# Side-chain replacements in a minibinder against a sulfur carrier protein

The target is the molybdopterin synthase sulfur carrier subunit from Leptospira.

Target sequence: MVVQILFFAAMKDYFPSQDRLELSESTNVRSLRETLAERKPEASSLLSLSRFAVNQTVVNDDHILQEGVVIAVLPPSSGG

Starting binder sequence: NKRMEKALKKAKKAFKRLLKAPKSKKAKDRFLDRLNDYAEAIIDADAQGENTEEAYAKLGKFINGFFAVLDANQ

A model of the two together, with the target as the first chain:
Amino acid sequence: MVVQILFFAAMKDYFPSQDRLELSESTNVRSLRETLAERKPEASSLLSLSRFAVNQTVVNDDHILQEGVVIAVLPPSSGG
Amino acid sequence: NKRMEKALKKAKKAFKRLLKAPKSKKAKDRFLDRLNDYAEAIIDADAQGENTEEAYAKLGKFINGFFAVLDANQ
Repeated sequence: MVVQILFFAAMKDYFPSQDRLELSESTNVRSLRETLAERKPEASSLLSLSRFAVNQTVVNDDHILQEGVVIAVLPPSSGG
Repeated sequence: NKRMEKALKKAKKAFKRLLKAPKSKKAKDRFLDRLNDYAEAIIDADAQGENTEEAYAKLGKFINGFFAVLDANQ
């Protein structure tokens, strides 16, 4: 399963602003958050505080991702 | 919220620029920067207790539009 990801704000210190990621079938947001933290452990704390948006809305960690979906990673605003 | 309105206007302008030069790396990067400013403004307003449901939907429409442009110009 391949998904498209946009990284916003402080996430761009750790990831490119746009990327493509191959995931296992039936992956949820929780698993995606963990996968990103494994790839960039220094971003783990920020990822734990970040919101993930799919299909024009912020979703929770139990949300199931579908093939070709676009995900936005939205860290908290921290002074600029 | 004025911060969200300003960022939205700038993102709209940058998207129009991208539509005119859809393969331009500069136009893509500029749009993503403006979209990022809009996302930050929404996050701040949401944290302050403002209703941001419509703003998040507009952000999502820009994201979908961006990838539609990329797919059409591959």

All structures and binding changes here are computed predictions, untested by experiment.

## Candidate 1

The binder's Asp46, in helix 2, forms a salt bridge with target Arg51. With tryptophan in place of Asp46, should we expect weaker binding than the starting design's?

Prediction: Yes, weaker. No reliable binding pose emerges. Losing the charge pair is a plausible cause, as is the bulk of the new ring. The starting design remains the current lead.

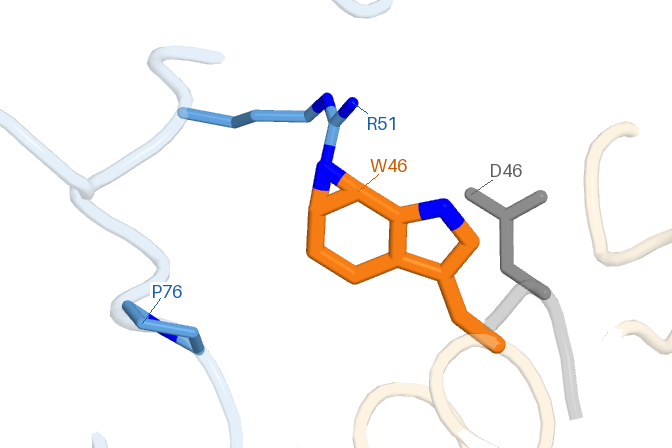
Tryptophan (orange) in place of the binder's Asp46 (gray), with target Arg51 and Pro76 (blue). Each close-up shows one of several predicted models, with close polar atoms joined by dashes; the description keeps to bonds found in a majority of the models.

## Candidate 2

Also in helix 2, the binder's Asn36 hydrogen-bonds to the backbone of target Ala9. Does methionine in place of Asn36 help, hurt or make no difference?

Prediction: It hurts. The binder cannot be placed with confidence, perhaps because methionine's side chain cannot supply that hydrogen bond. Asn36 stays.

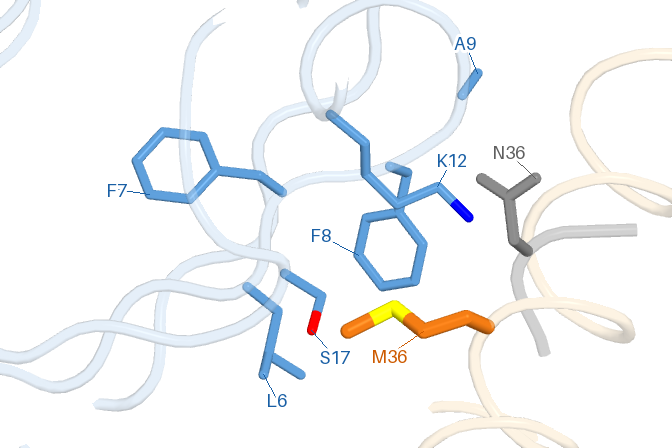
Methionine in place of Asn36, with target Phe8, Ala9 and Lys12.

## Candidate 3

The binder's Ala57, in helix 3, grazes target Gln56. What is valine in place of Ala57 likely to do to binding?

Prediction: Likely nothing. Valine makes the same glancing contact, so its extra carbons probably bury little surface. Ala57 stays.

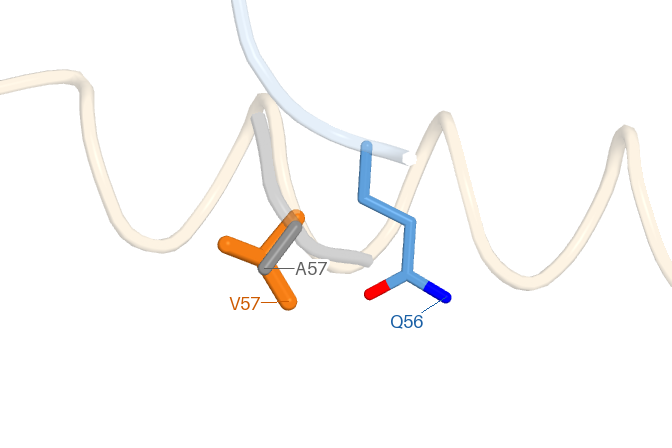
Valine in place of Ala57, with target Gln56.

## Candidate 4

The binder's Tyr56, in helix 3, hydrogen-bonds to target Arg51 and rests against target Leu74. Would valine in place of Tyr56 be expected to weaken binding?

Prediction: No, it binds better. Valine gives up both contacts and settles against target Thr57. A compact side chain may let the helix sit more comfortably, outweighing the lost hydrogen bond. This becomes the current lead.

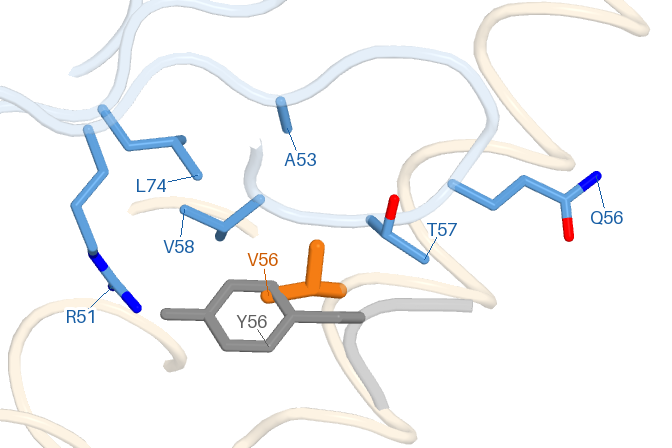
Valine in place of Tyr56, with target Arg51, Thr57 and Leu74.

## Candidate 5

Farther along helix 3, the binder's Asn64 just brushes target Gln56. Is isoleucine in place of Asn64 helpful, harmful or neutral?

Prediction: Helpful. Isoleucine meets target Val70, a nonpolar pairing that may explain the gain. Binder Phe67 loses its contact with that valine, but binder Leu32 and Phe66 reach target Leu6 and Gln18 respectively, and binder Asp71 forms a salt bridge with target Arg20. Ile64 is carried forward.

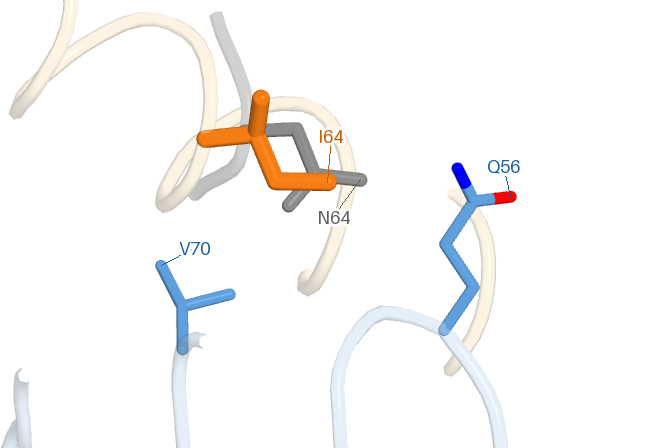
Isoleucine in place of Asn64, with target Gln56 and Val70.

## Candidate 6

The binder's Glu53, in helix 3, has no lasting contact with the target. How is threonine in place of Glu53 likely to affect binding?

Prediction: Hardly at all. Threonine also finds no partner, and the current lead keeps Glu53.

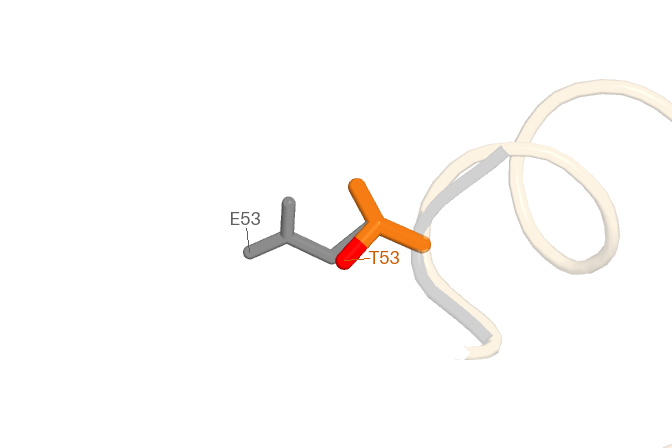
Threonine in place of Glu53, with no target residue near enough to draw.

## Candidate 7

The binder's Ile63, in helix 3, lies against Leu6, Phe8, Val70 and Ala72 on the target's strands. With glycine in place of Ile63, should we expect weaker binding than the current lead's?

Prediction: No, far stronger. Glycine only skims target Leu6 and Val70, and binder Leu32 loses target Leu6. However, binder Asn36 gains target Lys12, and binder Phe67 gains target Ile5 and Gln18.

Glycine usually costs a helix some stability, but here removing the side chain probably lets its neighbors seat themselves better. Gly63 joins the current lead.

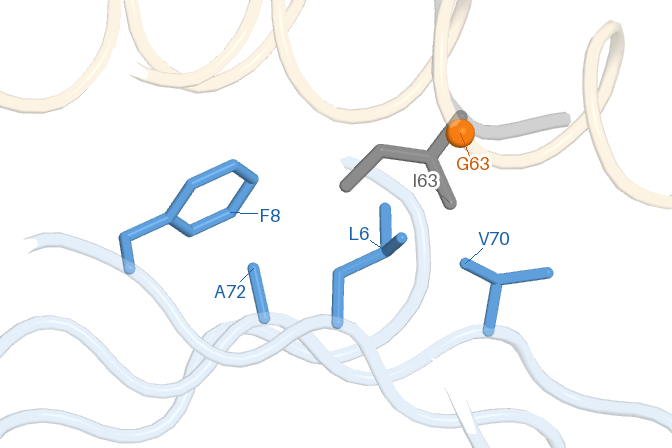
Glycine in place of Ile63, with target Leu6, Phe8, Val70 and Ala72.

## Candidate 8

The binder's Gly63 lightly touches target Leu6 and Val70. Does methionine in place of Gly63 help, hurt or make no difference?

Prediction: It hurts badly. Methionine contacts target Leu6, Phe8, Val70, Ile71 and Ala72, and binder Leu32 regains target Leu6. Yet binder Asn36 loses target Lys12, and binder Phe67 loses target Ile5 and Arg20. Like isoleucine, methionine seems to act as a wedge, touching plenty while displacing other contacts. Gly63 stays.

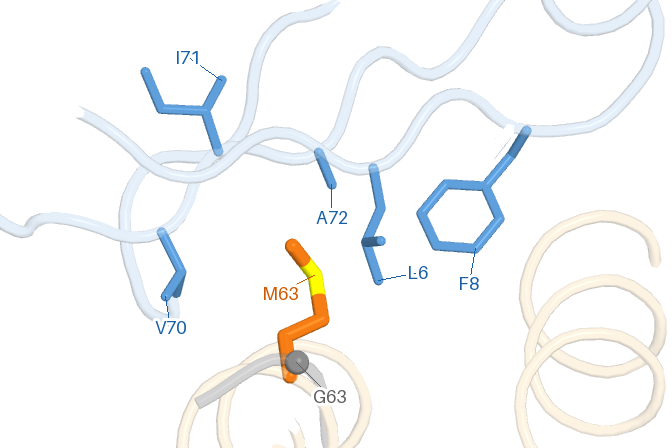
Methionine in place of Gly63, with target Leu6, Phe8, Val70, Ile71 and Ala72.

## Candidate 9

The binder's Asp44, in helix 2, makes slight contact with target Ser77. What is serine in place of Asp44 likely to do to binding?

Prediction: Likely nothing. Serine has no persistent partner, suggesting that the original contact contributes little. Asp44 is retained.

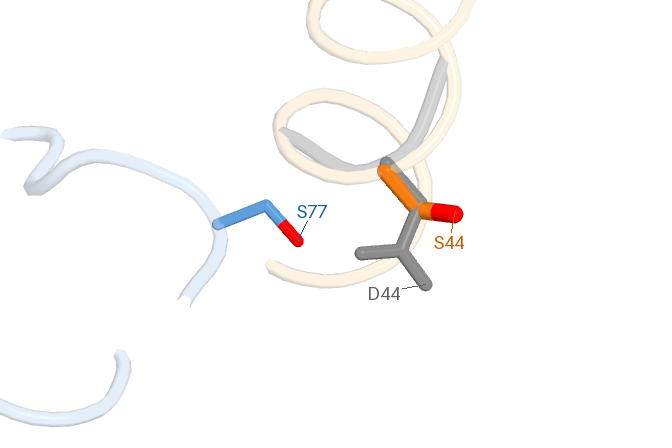
Serine in place of Asp44, with target Ser77.

## Candidate 10

The binder's Leu35, in helix 2, touches target Phe8. In helix 3, its Phe66 meets target Gln18, and its Phe67 covers target Gln4, Ile5, Leu6, Gln18, Arg20 and Val70. Should we expect weaker binding with lysine in place of Leu35, aspartate in place of Phe66 and tyrosine in place of Phe67?

Prediction: Yes, far weaker. No dependable pose emerges. Bringing charges into nonpolar packing is probably costly, though no single replacement can be blamed. None is kept.

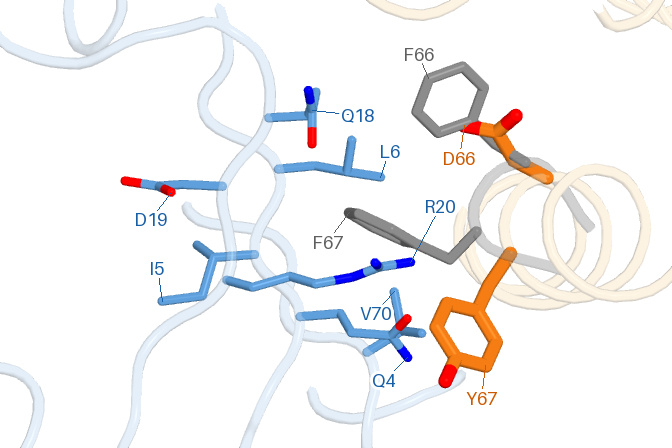
Tyrosine in place of Phe67 and aspartate in place of Phe66, overlaid on the current lead's pose, with target Leu6, Gln18, Arg20 and Val70.

## Candidate 11

The binder's Leu59, in helix 3, leans on target Phe8. Is histidine in place of Leu59 helpful, harmful or neutral?

Prediction: Very harmful. The binder's placement becomes uncertain. A polar, rigid histidine probably suits the target's aromatic ring less well than a nonpolar leucine does. Leu59 stays.

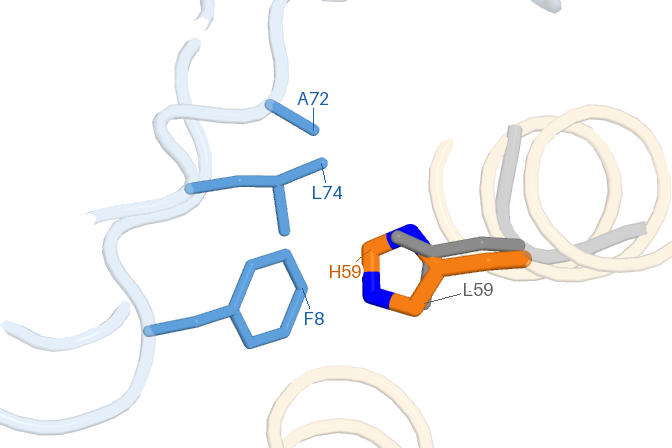
Histidine in place of Leu59, overlaid on the current lead's pose, with target Phe8, Ala72 and Leu74.

## Candidate 12

The binder's Glu5 (helix 1) and Phe62 (helix 3) have no regular target partner, while its Glu53 now grazes target Gln56. What are aspartate in place of Glu5, threonine in place of Glu53 and leucine in place of Phe62 likely to do to binding together?

Prediction: Likely enhance it. None of the new residues holds a target contact, binder Lys61 loses its packing against target Gln56, and binder Phe67 loses target Arg20. The contacts do not explain the gain. Thr53 alone is neutral in candidate 6, and the other two are not tested separately. All three enter the current lead.

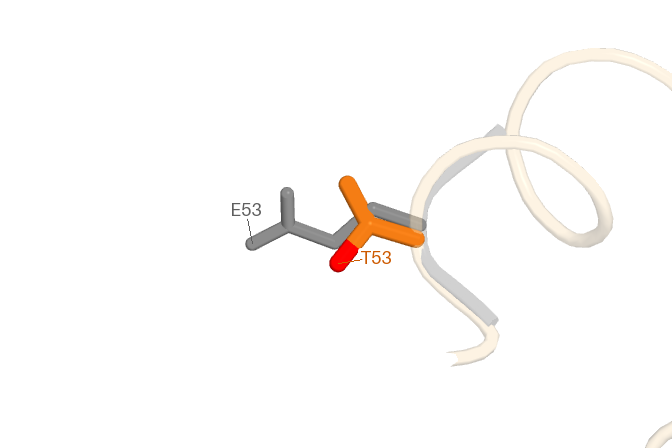
Threonine in place of Glu53, with no target residue close enough to show.

## Candidate 13

Late in helix 3, the binder's Leu70 brushes target Gln18 and Arg20. Would methionine in place of Leu70 be expected to weaken binding?

Prediction: No, it binds about as well. Methionine only skims target Arg20, so both side chains appear peripheral. Leu70 stays.

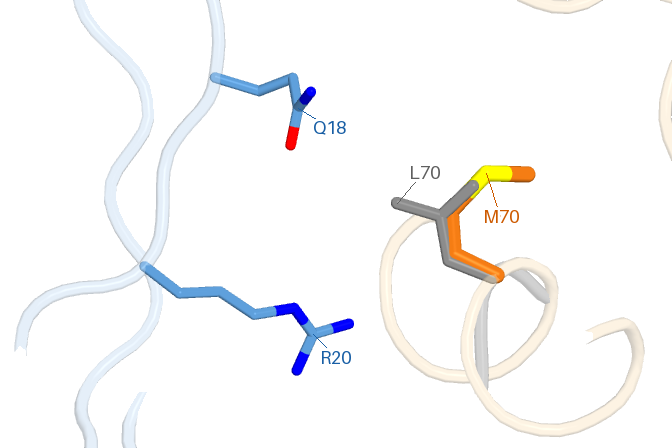
Methionine in place of Leu70, with target Gln18 and Arg20.

## Candidate 14

The binder's Ile43, in helix 2, lies along target Leu74, Pro75, Pro76 and Ser77. In helix 3, its Val56 now meets target Val58, and its Gly60 grazes target Asn55 and Gln56. Taken together, do histidine in place of Ile43, phenylalanine in place of Val56 and glutamine in place of Gly60 help, hurt or make no difference?

Prediction: They hurt greatly. His43 hydrogen-bonds to target Arg51 and the backbone of target Pro75 and Ser77. Phe56 adds target Leu74, and Gln60 hydrogen-bonds to the target backbone at Asn55, Gln56 and Val70.

Among the shifts elsewhere, binder Ala57 trades its backbone hydrogen bond to target Gln56 for packing, while binder Asp46 and Ile64 lose packing against target Arg51 and Asn55 respectively. Added bulk may disturb the fit more than the new bonds repay, but the three effects cannot be separated. None is kept.

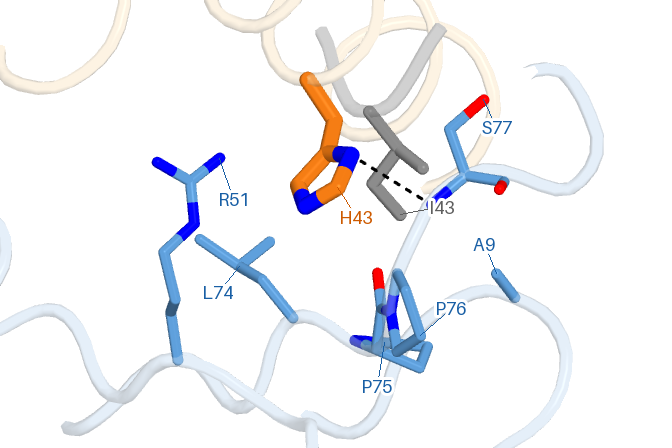
Histidine in place of Ile43, with target Arg51 and Leu74 through Ser77.

## Candidate 15

The binder's Lys61, in helix 3, now makes only marginal contact with target Gln56. What is histidine in place of Lys61 likely to do to binding?

Prediction: Likely nothing. Histidine touches the same residue just as lightly, so lysine's charge seems unimportant here. Lys61 remains.

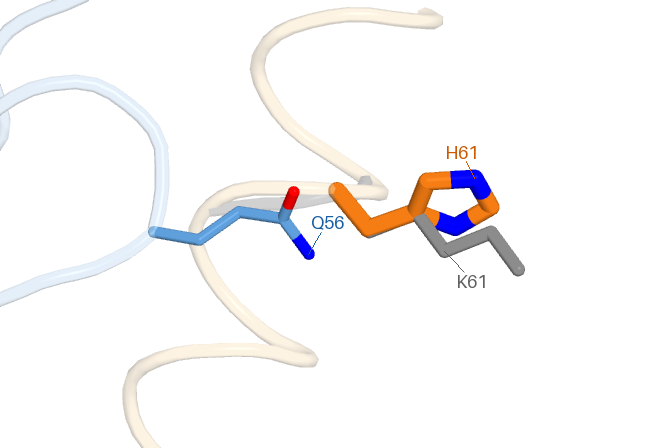
Histidine in place of Lys61, with target Gln56.

## Candidate 16

In the current lead, Asp44 hydrogen-bonds to target Ser77. Should we expect weaker binding with arginine in place of Asp44?

Prediction: No, about the same. Arginine holds no stable contact. With serine also tolerated, neither the charge nor the hydrogen bond appears to matter much. Asp44 stays.

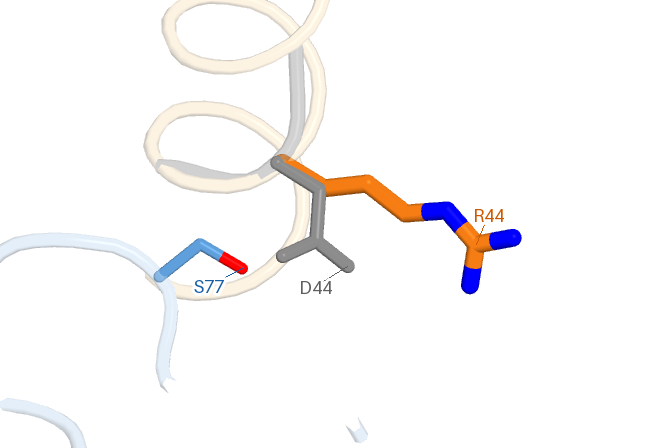
Arginine in place of Asp44, with target Ser77.

## Candidate 17

The binder's Ala21 sits in a loop without a consistent target contact. Is glutamate in place of Ala21 helpful, harmful or neutral?

Prediction: Neutral. Glutamate likewise engages nothing on the target and probably faces solvent. Ala21 is retained.

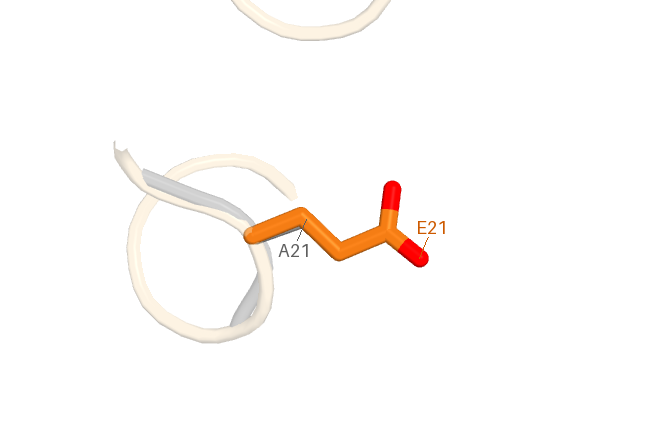
Glutamate in place of Ala21, with no target residue near enough to draw.

## Candidate 18

The binder's Asp46 rests against target Arg51 and forms a salt bridge with it. How is glutamate in place of Asp46 likely to affect binding?

Prediction: Very little. Glutamate preserves both interactions. Set beside the loss with tryptophan, this suggests that negative charge matters more than exact reach. Asp46 stays.

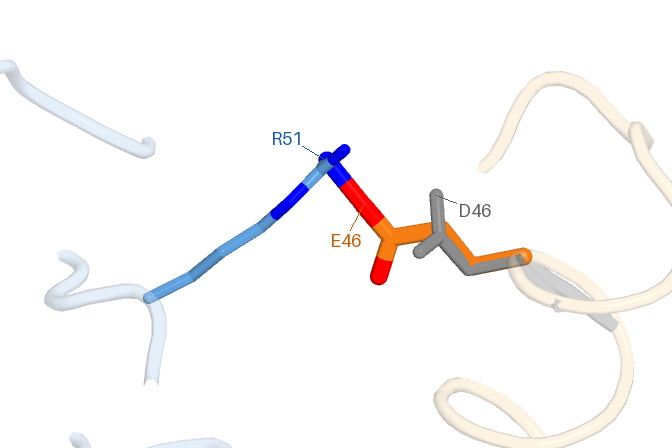
Glutamate in place of Asp46, with target Arg51.

## What the predictions favor

The best design overall is candidate 12, predicted to bind far better than the start. It carries the replacement residues Asp5, Thr53, Val56, Leu62, Gly63 and Ile64.

Final binder sequence: NKRMDKALKKAKKAFKRLLKAPKSKKAKDRFLDRLNDYAEAIIDADAQGENTTEAVAKLGKLGIGFFAVLDANQ

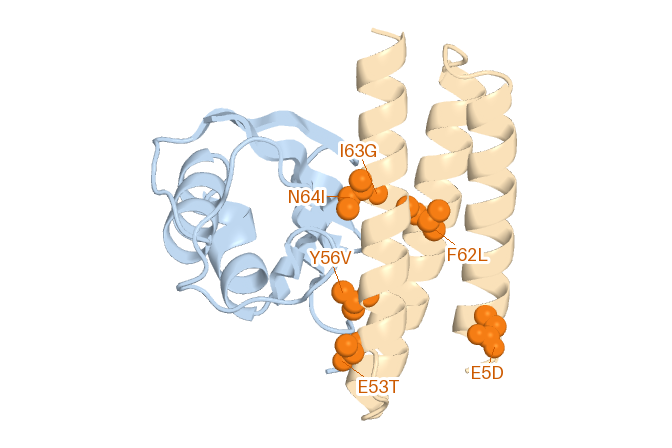
The final complex, with the target pale blue, the binder pale orange and side chains that differ from the start as orange spheres.

The predictions favor a nonpolar binder face over the target's strands. Binder Leu35, Ala39 and Leu59 gather around target Phe8, binder Ile64 meets target Val70, and binder Phe66 and Phe67 cover the region around target Leu6 and Gln18. Binder Ile43 lies along target Leu74 through Ser77. Close fit seems to matter more than bulk, with glycine strongly favored at binder position 63 and valine preferred to tyrosine at 56.

Two polar features of the binder look worth keeping: aspartate or glutamate at 46 for target Arg51, and asparagine at 36 for the backbone of target Ala9. Binder Asp71 also pairs with target Arg20, though its contribution is untested. Binder positions 21, 44, 53, 57, 61 and 70 tolerate the replacements tried.

The predictions argue against a large side chain at binder position 63, against replacing the polar residues at 36 or 46 with hydrophobic ones, and against histidine at 59. On the less specific evidence of combined replacements, they also discourage putting charges in the nonpolar face or enlarging positions 43, 56 and 60 together.